The binder covers a stretch of β-strands and nearby loops on the acetyltransferase YpeA from Oscillospiraceae, a surface where nonpolar side chains lie beside charged ones. No experiments stand behind the structures or binding outcomes described here; all are predictions.

Target sequence, possibly one domain of the protein: MSVTIAPAVAEQLGEIAAIECAALPAEAWGKQQLANALCDQQQLFLVACAGDGTVVGHILCRVVCGDGELLSLAVSPAARCRGVGRALLQAAQKEALRRGCTAMGLEVRAQNRAAIALYRDQGFIPVGRRRGFYRAPIDDALVMLWQPPRPTQDRSERTAVGGEIEI

Starting nanobody (VHH): QVQLVESGGGLVQAGGSLRLSCAASGSTSFSILTGWYRQAPGKQRELVATIILFRSTEYADSVKGRFTISRDNAKNTVYLQMNSLKPEDTAVYYCRHEYYGGGRTYDYWGQGTQVTVSS

Computed backbone of the complex, before any changes:
Amino acid sequence: MSVTIAPAVAEQLGEIAAIECAALPAEAWGKQQLANALCDQQQLFLVACAGDGTVVGHILCRVVCGDGELLSLAVSPAARCRGVGRALLQAAQKEALRRGCTAMGLEVRAQNRAAIALYRDQGFIPVGRRRGFYRAPIDDALVMLWQPPRPTQDRSERTAVGGEIEI
Amino acid sequence: QVQLVESGGGLVQAGGSLRLSCAASGSTSFSILTGWYRQAPGKQRELVATIILFRSTEYADSVKGRFTISRDNAKNTVYLQMNSLKPEDTAVYYCRHEYYGGGRTYDYWGQGTQVTVSS
């Protein structure tokens, strides 16, 4: 499925809220919470749009002082398993790196095997577990962490001295 | 190596308020959990309030609506605002910080601060 990834805009909040409710009913963000996120400069809010402009998924992260948190990733049921979630996550990871993110964490239901597989494929590793954290139904939270590789540090140690020197 | 510095404990009359602070110093690569536990004499240590990652909070039922946990990420400091204090809240309060770094998880505890609520 071909999608365009772009920053969310206020006109899309109704579609995003509907996807939240359909995909994550027990943990769904409400329209007002989404509107607050849209206006928060520390938050990273991207949507995936189909060719006709329909919103088919979104991702919401927070990046503060190099620390990131994935707050929500949801894909419309009709668009699932077509690479939309991966495209959203990759775009968010790229933008988080641009903002200076050095690590990003998330919580996910331990029984959500599809989401865990996506996160592992994108470099997240399990680092903690909280028993019975989720309700309706009861489930554990798996805490996962992404720490991107440090090619800038490796490059600085080998190829650059004083910041502006490039090979 | 992380060191935890607690402050804000003391003696207060029932119905009063206290604010506990816990500053973490040293290199903390990524915080998994921070928060507060307490232990009254003759009882087991119990959860009071925690933050997972940066926002997800958990409270003991006995303190919900009276206590508020918050975190200042820039100062690497966690706070516990305790309002409407009761004699049952009398305990040693311990700060906890769990972080990931160097390929493994580390779990640190403060030395504890006494909170005493008089009737």

Numbering runs sequentially along each chain, not by an antibody scheme. Every substitution is in the binder, and each mutant is compared with the template, the best design so far.

What happens when I52Y puts an aromatic ring in CDR2?

Result: The mutant is predicted to bind much more weakly. I52 rests against target E107, R130 and F133, whereas the tyrosine version cannot be placed reliably. The larger, rigid ring may not fit among these side chains.

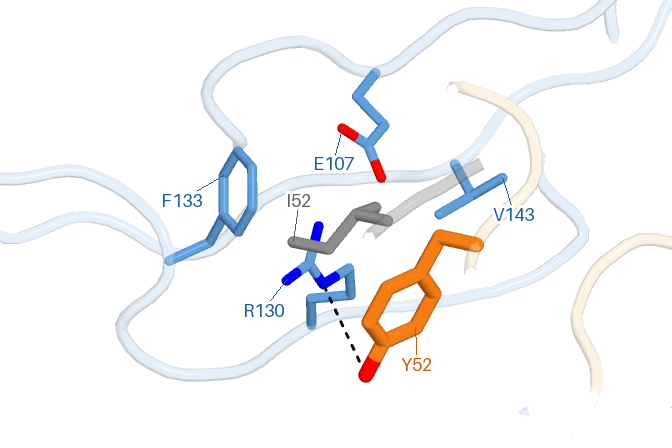
I52Y near target E107, R130 and F133, with the old side chain gray, the new one orange and target residues blue. Here and below, any dashes link polar atoms that lie close in one sampled model; the text goes by what most predictions agree on, which may be fewer bonds.

How does L53P, at the next position, fare?

Result: It is computed to be strongly unfavorable. L53 lies across target E69, G105, L106, E107 and V143, and with proline no dependable binding mode emerges. Proline probably lacks the reach to cover this patch and may also distort the loop.

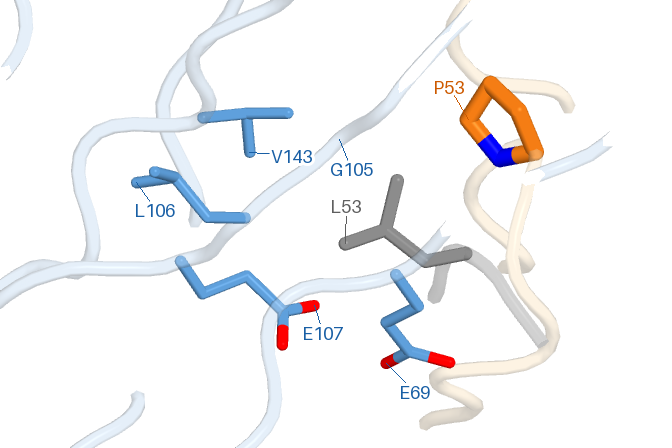
L53P with target E69, G105, L106, E107 and V143.

What does L33N do in CDR1?

Result: This mutant is predicted to bind more weakly. L33 leans on target R130, while the asparagine complex is too uncertain to interpret. A short polar amide may be a poor replacement for leucine's nonpolar surface.

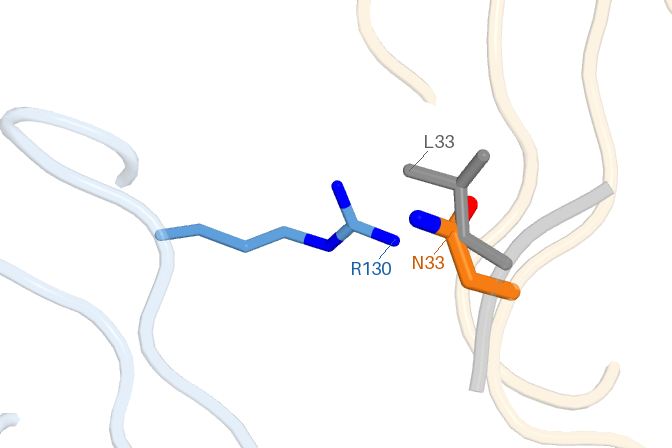
L33N beside target R130.

What is the effect of I52L in CDR2?

Result: The mutant is predicted to bind more tightly and becomes the template. Leucine keeps isoleucine's contacts with target E107, R130 and F133 and adds V143, although binder L53 lets go of target E107 and binder Y100 of target I125. Branching farther from the backbone seems to let a side chain of the same size reach the valine without tyrosine's bulk.

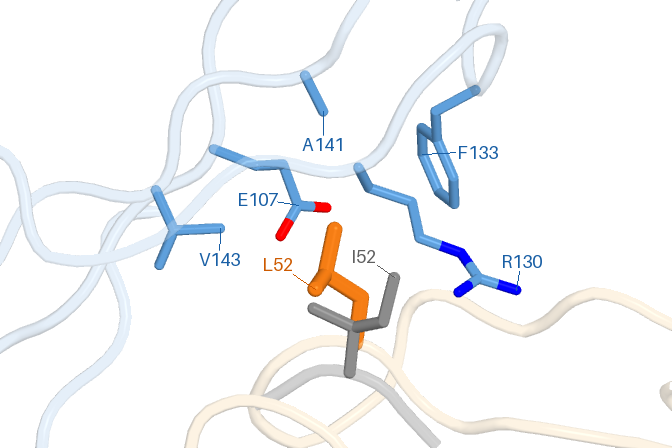
I52L among target E107, R130, F133 and V143.

What about the same exchange in CDR1, I32L?

Result: Here it is computed to be strongly unfavorable. In the template, I32 touches target V127 and V143, but leucine retains only V127 and the binder shifts. A new contact between binder F30 and target D67 does not compensate. Isoleucine's shape appears better matched to these valines.

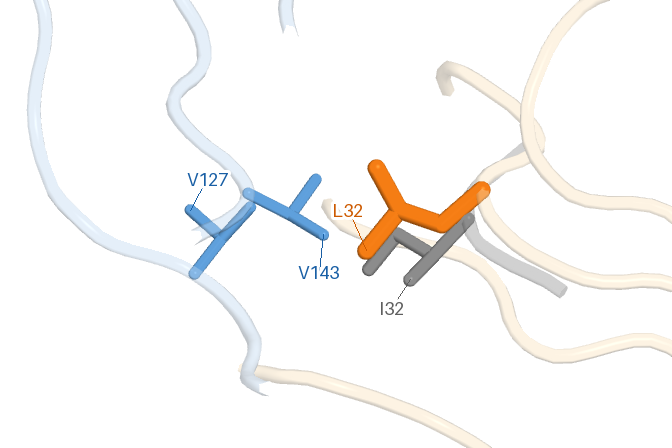
I32L with target V127 and V143, the old binder overlaid on the new pose.

How does Y100L in CDR3 compare with the template?

Result: It is predicted to bind far more weakly. Y100 lies against target V127 and L145, and the leucine mutant has no trustworthy placement. Nonpolar character alone seems insufficient, so the ring's breadth or reach may matter.

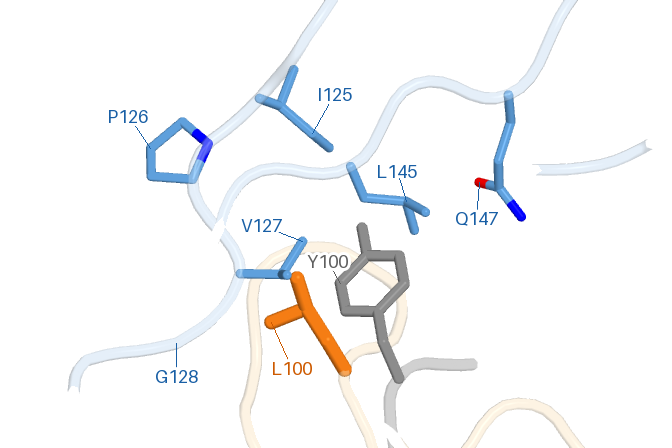
Y100L placed on the earlier pose, near target V127 and L145.

What follows from L53K, which brings a positive charge to CDR2?

Result: The substitution is computed to be highly unfavorable. L53 covers target E69, G105, L106 and V143, while lysine leaves the binder's position unresolved. Despite the nearby glutamate, this largely uncharged patch probably suits a hydrocarbon better than a charge that must shed water.

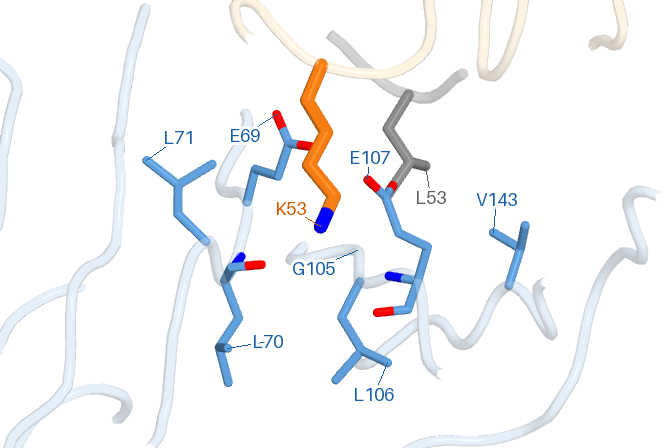
L53K placed on the earlier pose, near target E69, G105, L106 and V143.

And what of lysine one position along, F54K?

Result: The mutant is predicted to bind more weakly. F54 rests on target D67 and E69. Lysine forms a salt bridge with D67 and still touches E69, adding a backbone hydrogen bond, and binder R55 pairs with target E107. However, the binder moves, and its L53 trades target E69 and G105 for E107. The new polar bonds apparently do not repay the lost ring and altered packing.

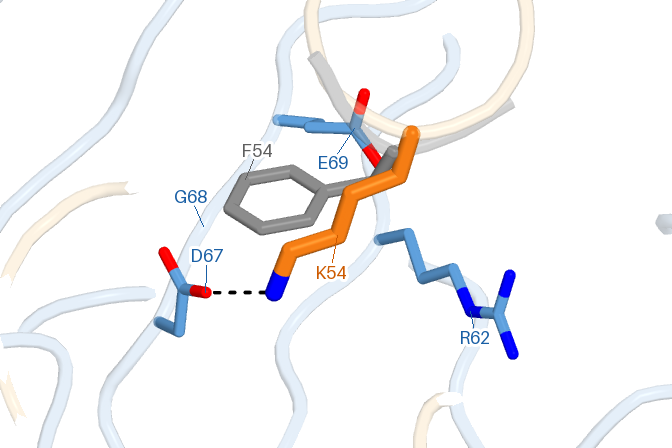
F54K beside target D67 and E69.

How does the same position respond to F54P?

Result: Proline is computed to be strongly unfavorable. The phenyl ring that lies on target D67 and E69 is gone, and no credible complex is found. Like lysine, proline lacks that flat surface, and it may also restrict the CDR2 backbone.

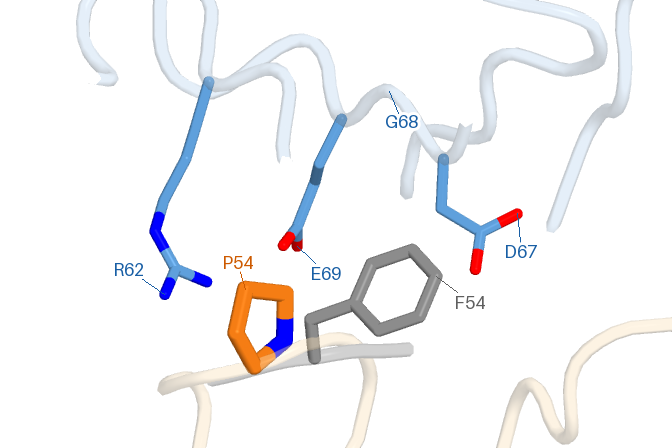
F54P placed on the earlier pose, near target D67 and E69.

What does T105Y do in CDR3?

Result: This mutant is predicted to bind much more weakly. T105 hydrogen-bonds to the backbone of target V127, while the tyrosine version has no reliable orientation. Tyrosine's hydroxyl sits much farther out, so it probably cannot serve at such close range.

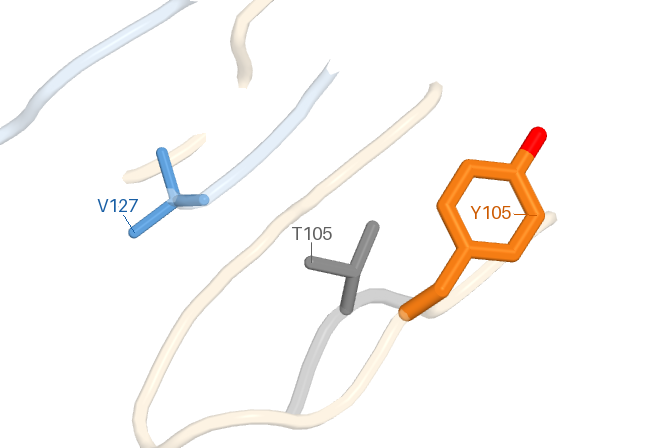
T105Y placed on the earlier pose, beside target V127.

What comes of R55I in CDR2?

Result: It is computed to be highly unfavorable. R55 stretches along target W29 and L71, and with isoleucine the arrangement becomes uncertain. Although both partners are hydrophobic, reaching them may take arginine's length, and its charge may suit the acidic residues nearby.

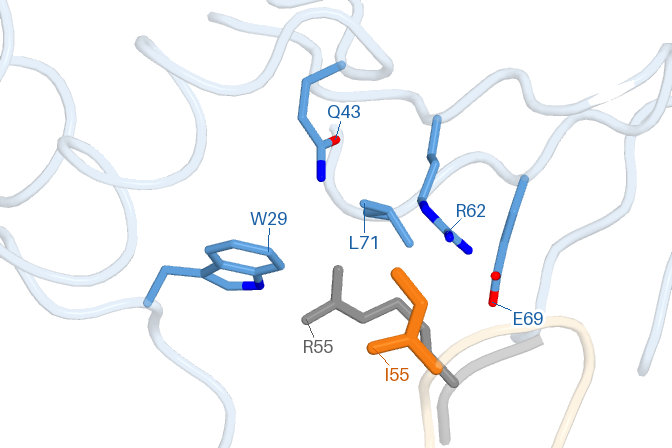
R55I placed on the earlier pose, near target W29, E69 and L71.

How does the neutral amide of E58N fare in CDR2?

Result: The mutant is predicted to bind far more weakly. E58 forms a salt bridge with target R130, whereas the asparagine version yields no dependable model. Shorter and uncharged, asparagine cannot reproduce that ion pair, which plausibly helps anchor the loop.

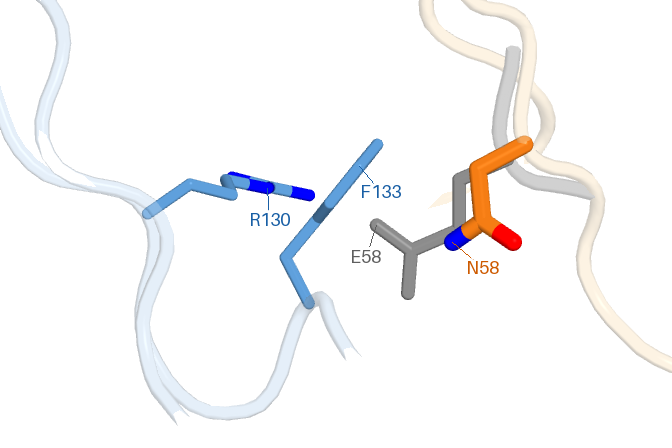
E58N placed on the earlier pose, near target R130 and F133.

What happens with E98V in CDR3?

Result: The substitution is computed to be favorable, and the new template carries both I52L and E98V. E98 has no consistent partner, and valine only grazes target I167 at the chain's end. Binder F30 gains target D67, and binder Y100 gains target Q147. So faint a direct contact hardly explains the gain; removing an unpaired charge or settling CDR3 may contribute.

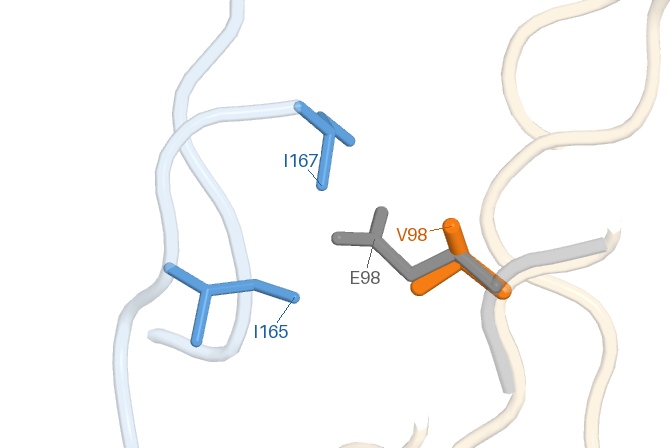
E98V near target I165 and I167, the old binder overlaid on the new pose.

What is the outcome of E58D, a shorter acid in CDR2?

Result: It is predicted to bind much more weakly. In this template, E58 both pairs with target R130 and touches F133. Aspartate keeps the salt bridge but loses F133, as does binder L52, and binder R55 leaves target W29. New contacts, including a hydrogen bond from binder R96 to the backbone of target E166, do not make up for this. Glutamate's length evidently matters alongside its charge.

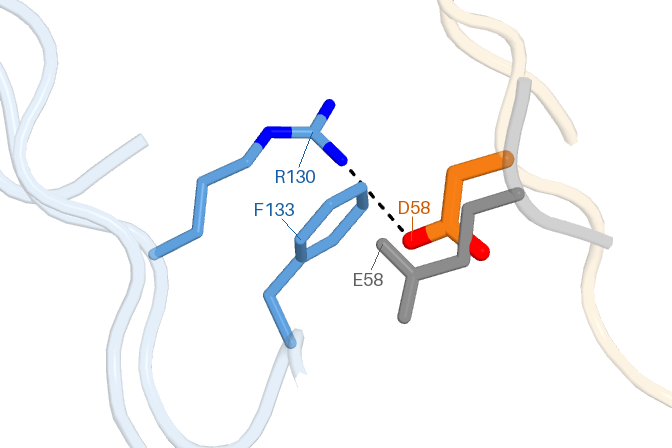
E58D with target R130 and F133.

How does V98I, one carbon larger, compare in CDR3?

Result: It is computed to be strongly unfavorable. Isoleucine settles against target I165, where valine only brushes I167. Meanwhile, binder F30 loses target M104 and G105, binder T50 loses its hydrogen bond to target R130, and binder R55 approaches the like-charged target R62. The extra bulk may gain a local contact at the expense of the wider fit.

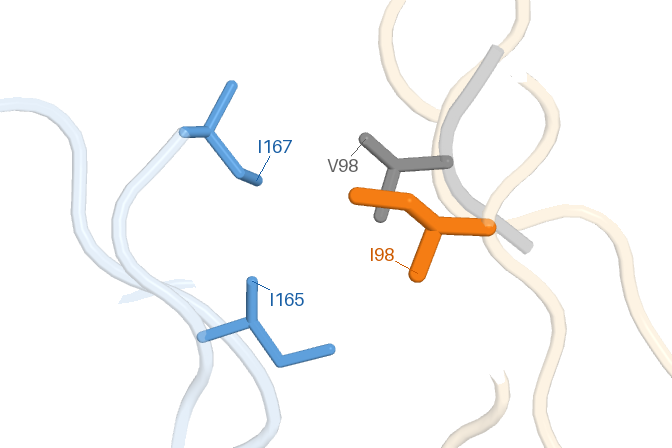
V98I near target I165 and I167.

What does L33V bring to CDR1?

Result: The mutant is predicted to bind far more weakly. L33 now touches target I167, and valine does too, but the binder shifts. Its F30 loses target M104 and G105, and its L52 loses F133. Together with L33N, this suggests that leucine's full nonpolar length helps seat the binder.

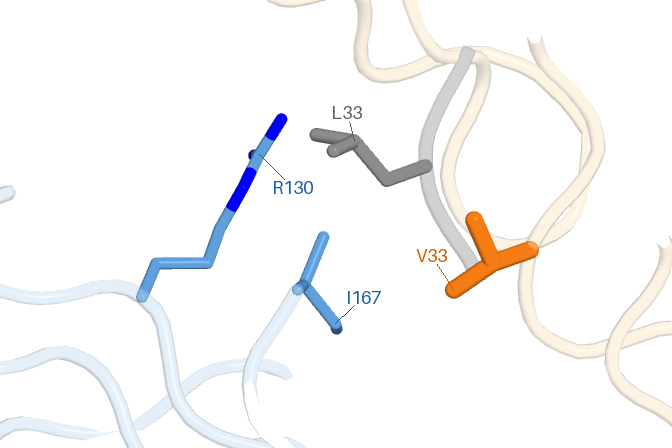
L33V with target R130 and I167.

What is the effect of L53Y in CDR2?

Result: Tyrosine is computed to be highly unfavorable. It keeps leucine's contacts with target E69 and G105 but gives up L106 and V143. The binder is displaced, with F30 and L52 again losing their hold on target M104 and F133, respectively. With proline and lysine also faring poorly, this site seems to select for leucine's shape as well as its hydrophobicity.

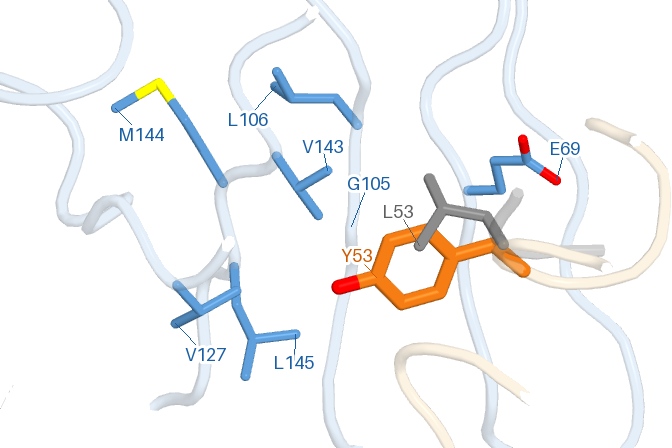
L53Y among target E69, G105, L106 and V143.

What happens when E58K reverses a charge in CDR2?

Result: The mutant is predicted to bind much more weakly. Lysine still touches target R130, but glutamate's salt bridge and its contact with F133 disappear, and binder L52 also loses F133. Binder R96 no longer sits near the like-charged R130, yet this does not offset the losses. Of the residues tried, only glutamate offers both negative charge and reach.

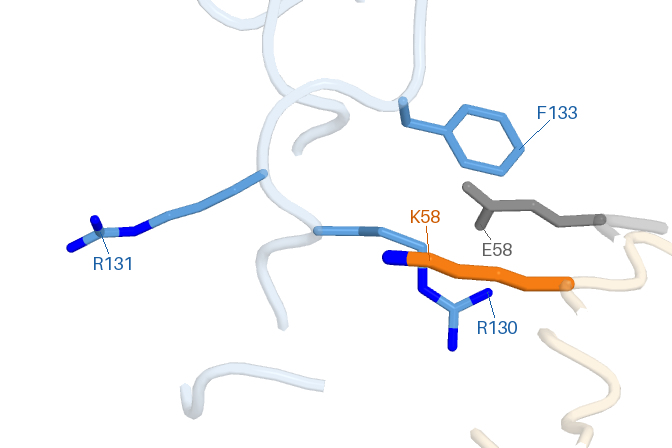
E58K near target R130 and F133.

The best design overall is I52L/E98V. It is predicted to bind much more tightly than the starting nanobody, and its modelled interface is moderately confident.

Final sequence: QVQLVESGGGLVQAGGSLRLSCAASGSTSFSILTGWYRQAPGKQRELVATILLFRSTEYADSVKGRFTISRDNAKNTVYLQMNSLKPEDTAVYYCRHVYYGGGRTYDYWGQGTQVTVSS

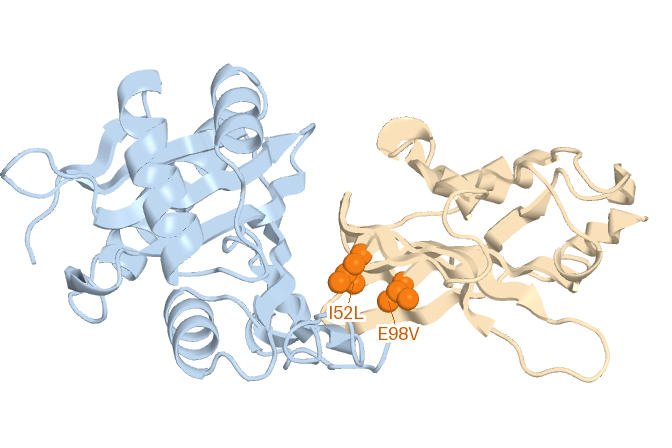
The final complex, with the target pale blue, the binder pale orange and the side chains at positions 52 and 98 as orange spheres.

For this target, the predictions favor closely fitted aliphatic side chains over the strands. Binder L52 reaches target E107, F133 and V143, L53 covers G105, L106 and V143, and I32 meets V127. Toward the target's C-terminal end, they favor leucine at binder position 33 and a small, uncharged valine at 98.

Around this core, the models prefer the aromatic binder residues F54, over target D67 and E69, and Y100, over V127 and L145. Binder R55 supplies a long side chain along target W29 and L71. Binder F30 covers target A103, M104, G105 and L145, though its importance is not tested directly.

The favored polar anchors are binder E58, paired with target R130, and binder T105, bonded to the backbone of target V127. Hydrogen bonds from binder T50 to target R130 and from binder S56 to target E107 are also present but untested. The predictions argue against tyrosine at binder positions 52, 53 and 105, proline or lysine at 53 and 54, and a shorter, neutral or positive residue at 58. Even a near match in size, or a new salt bridge, is disfavored when it unsettles the surrounding packing.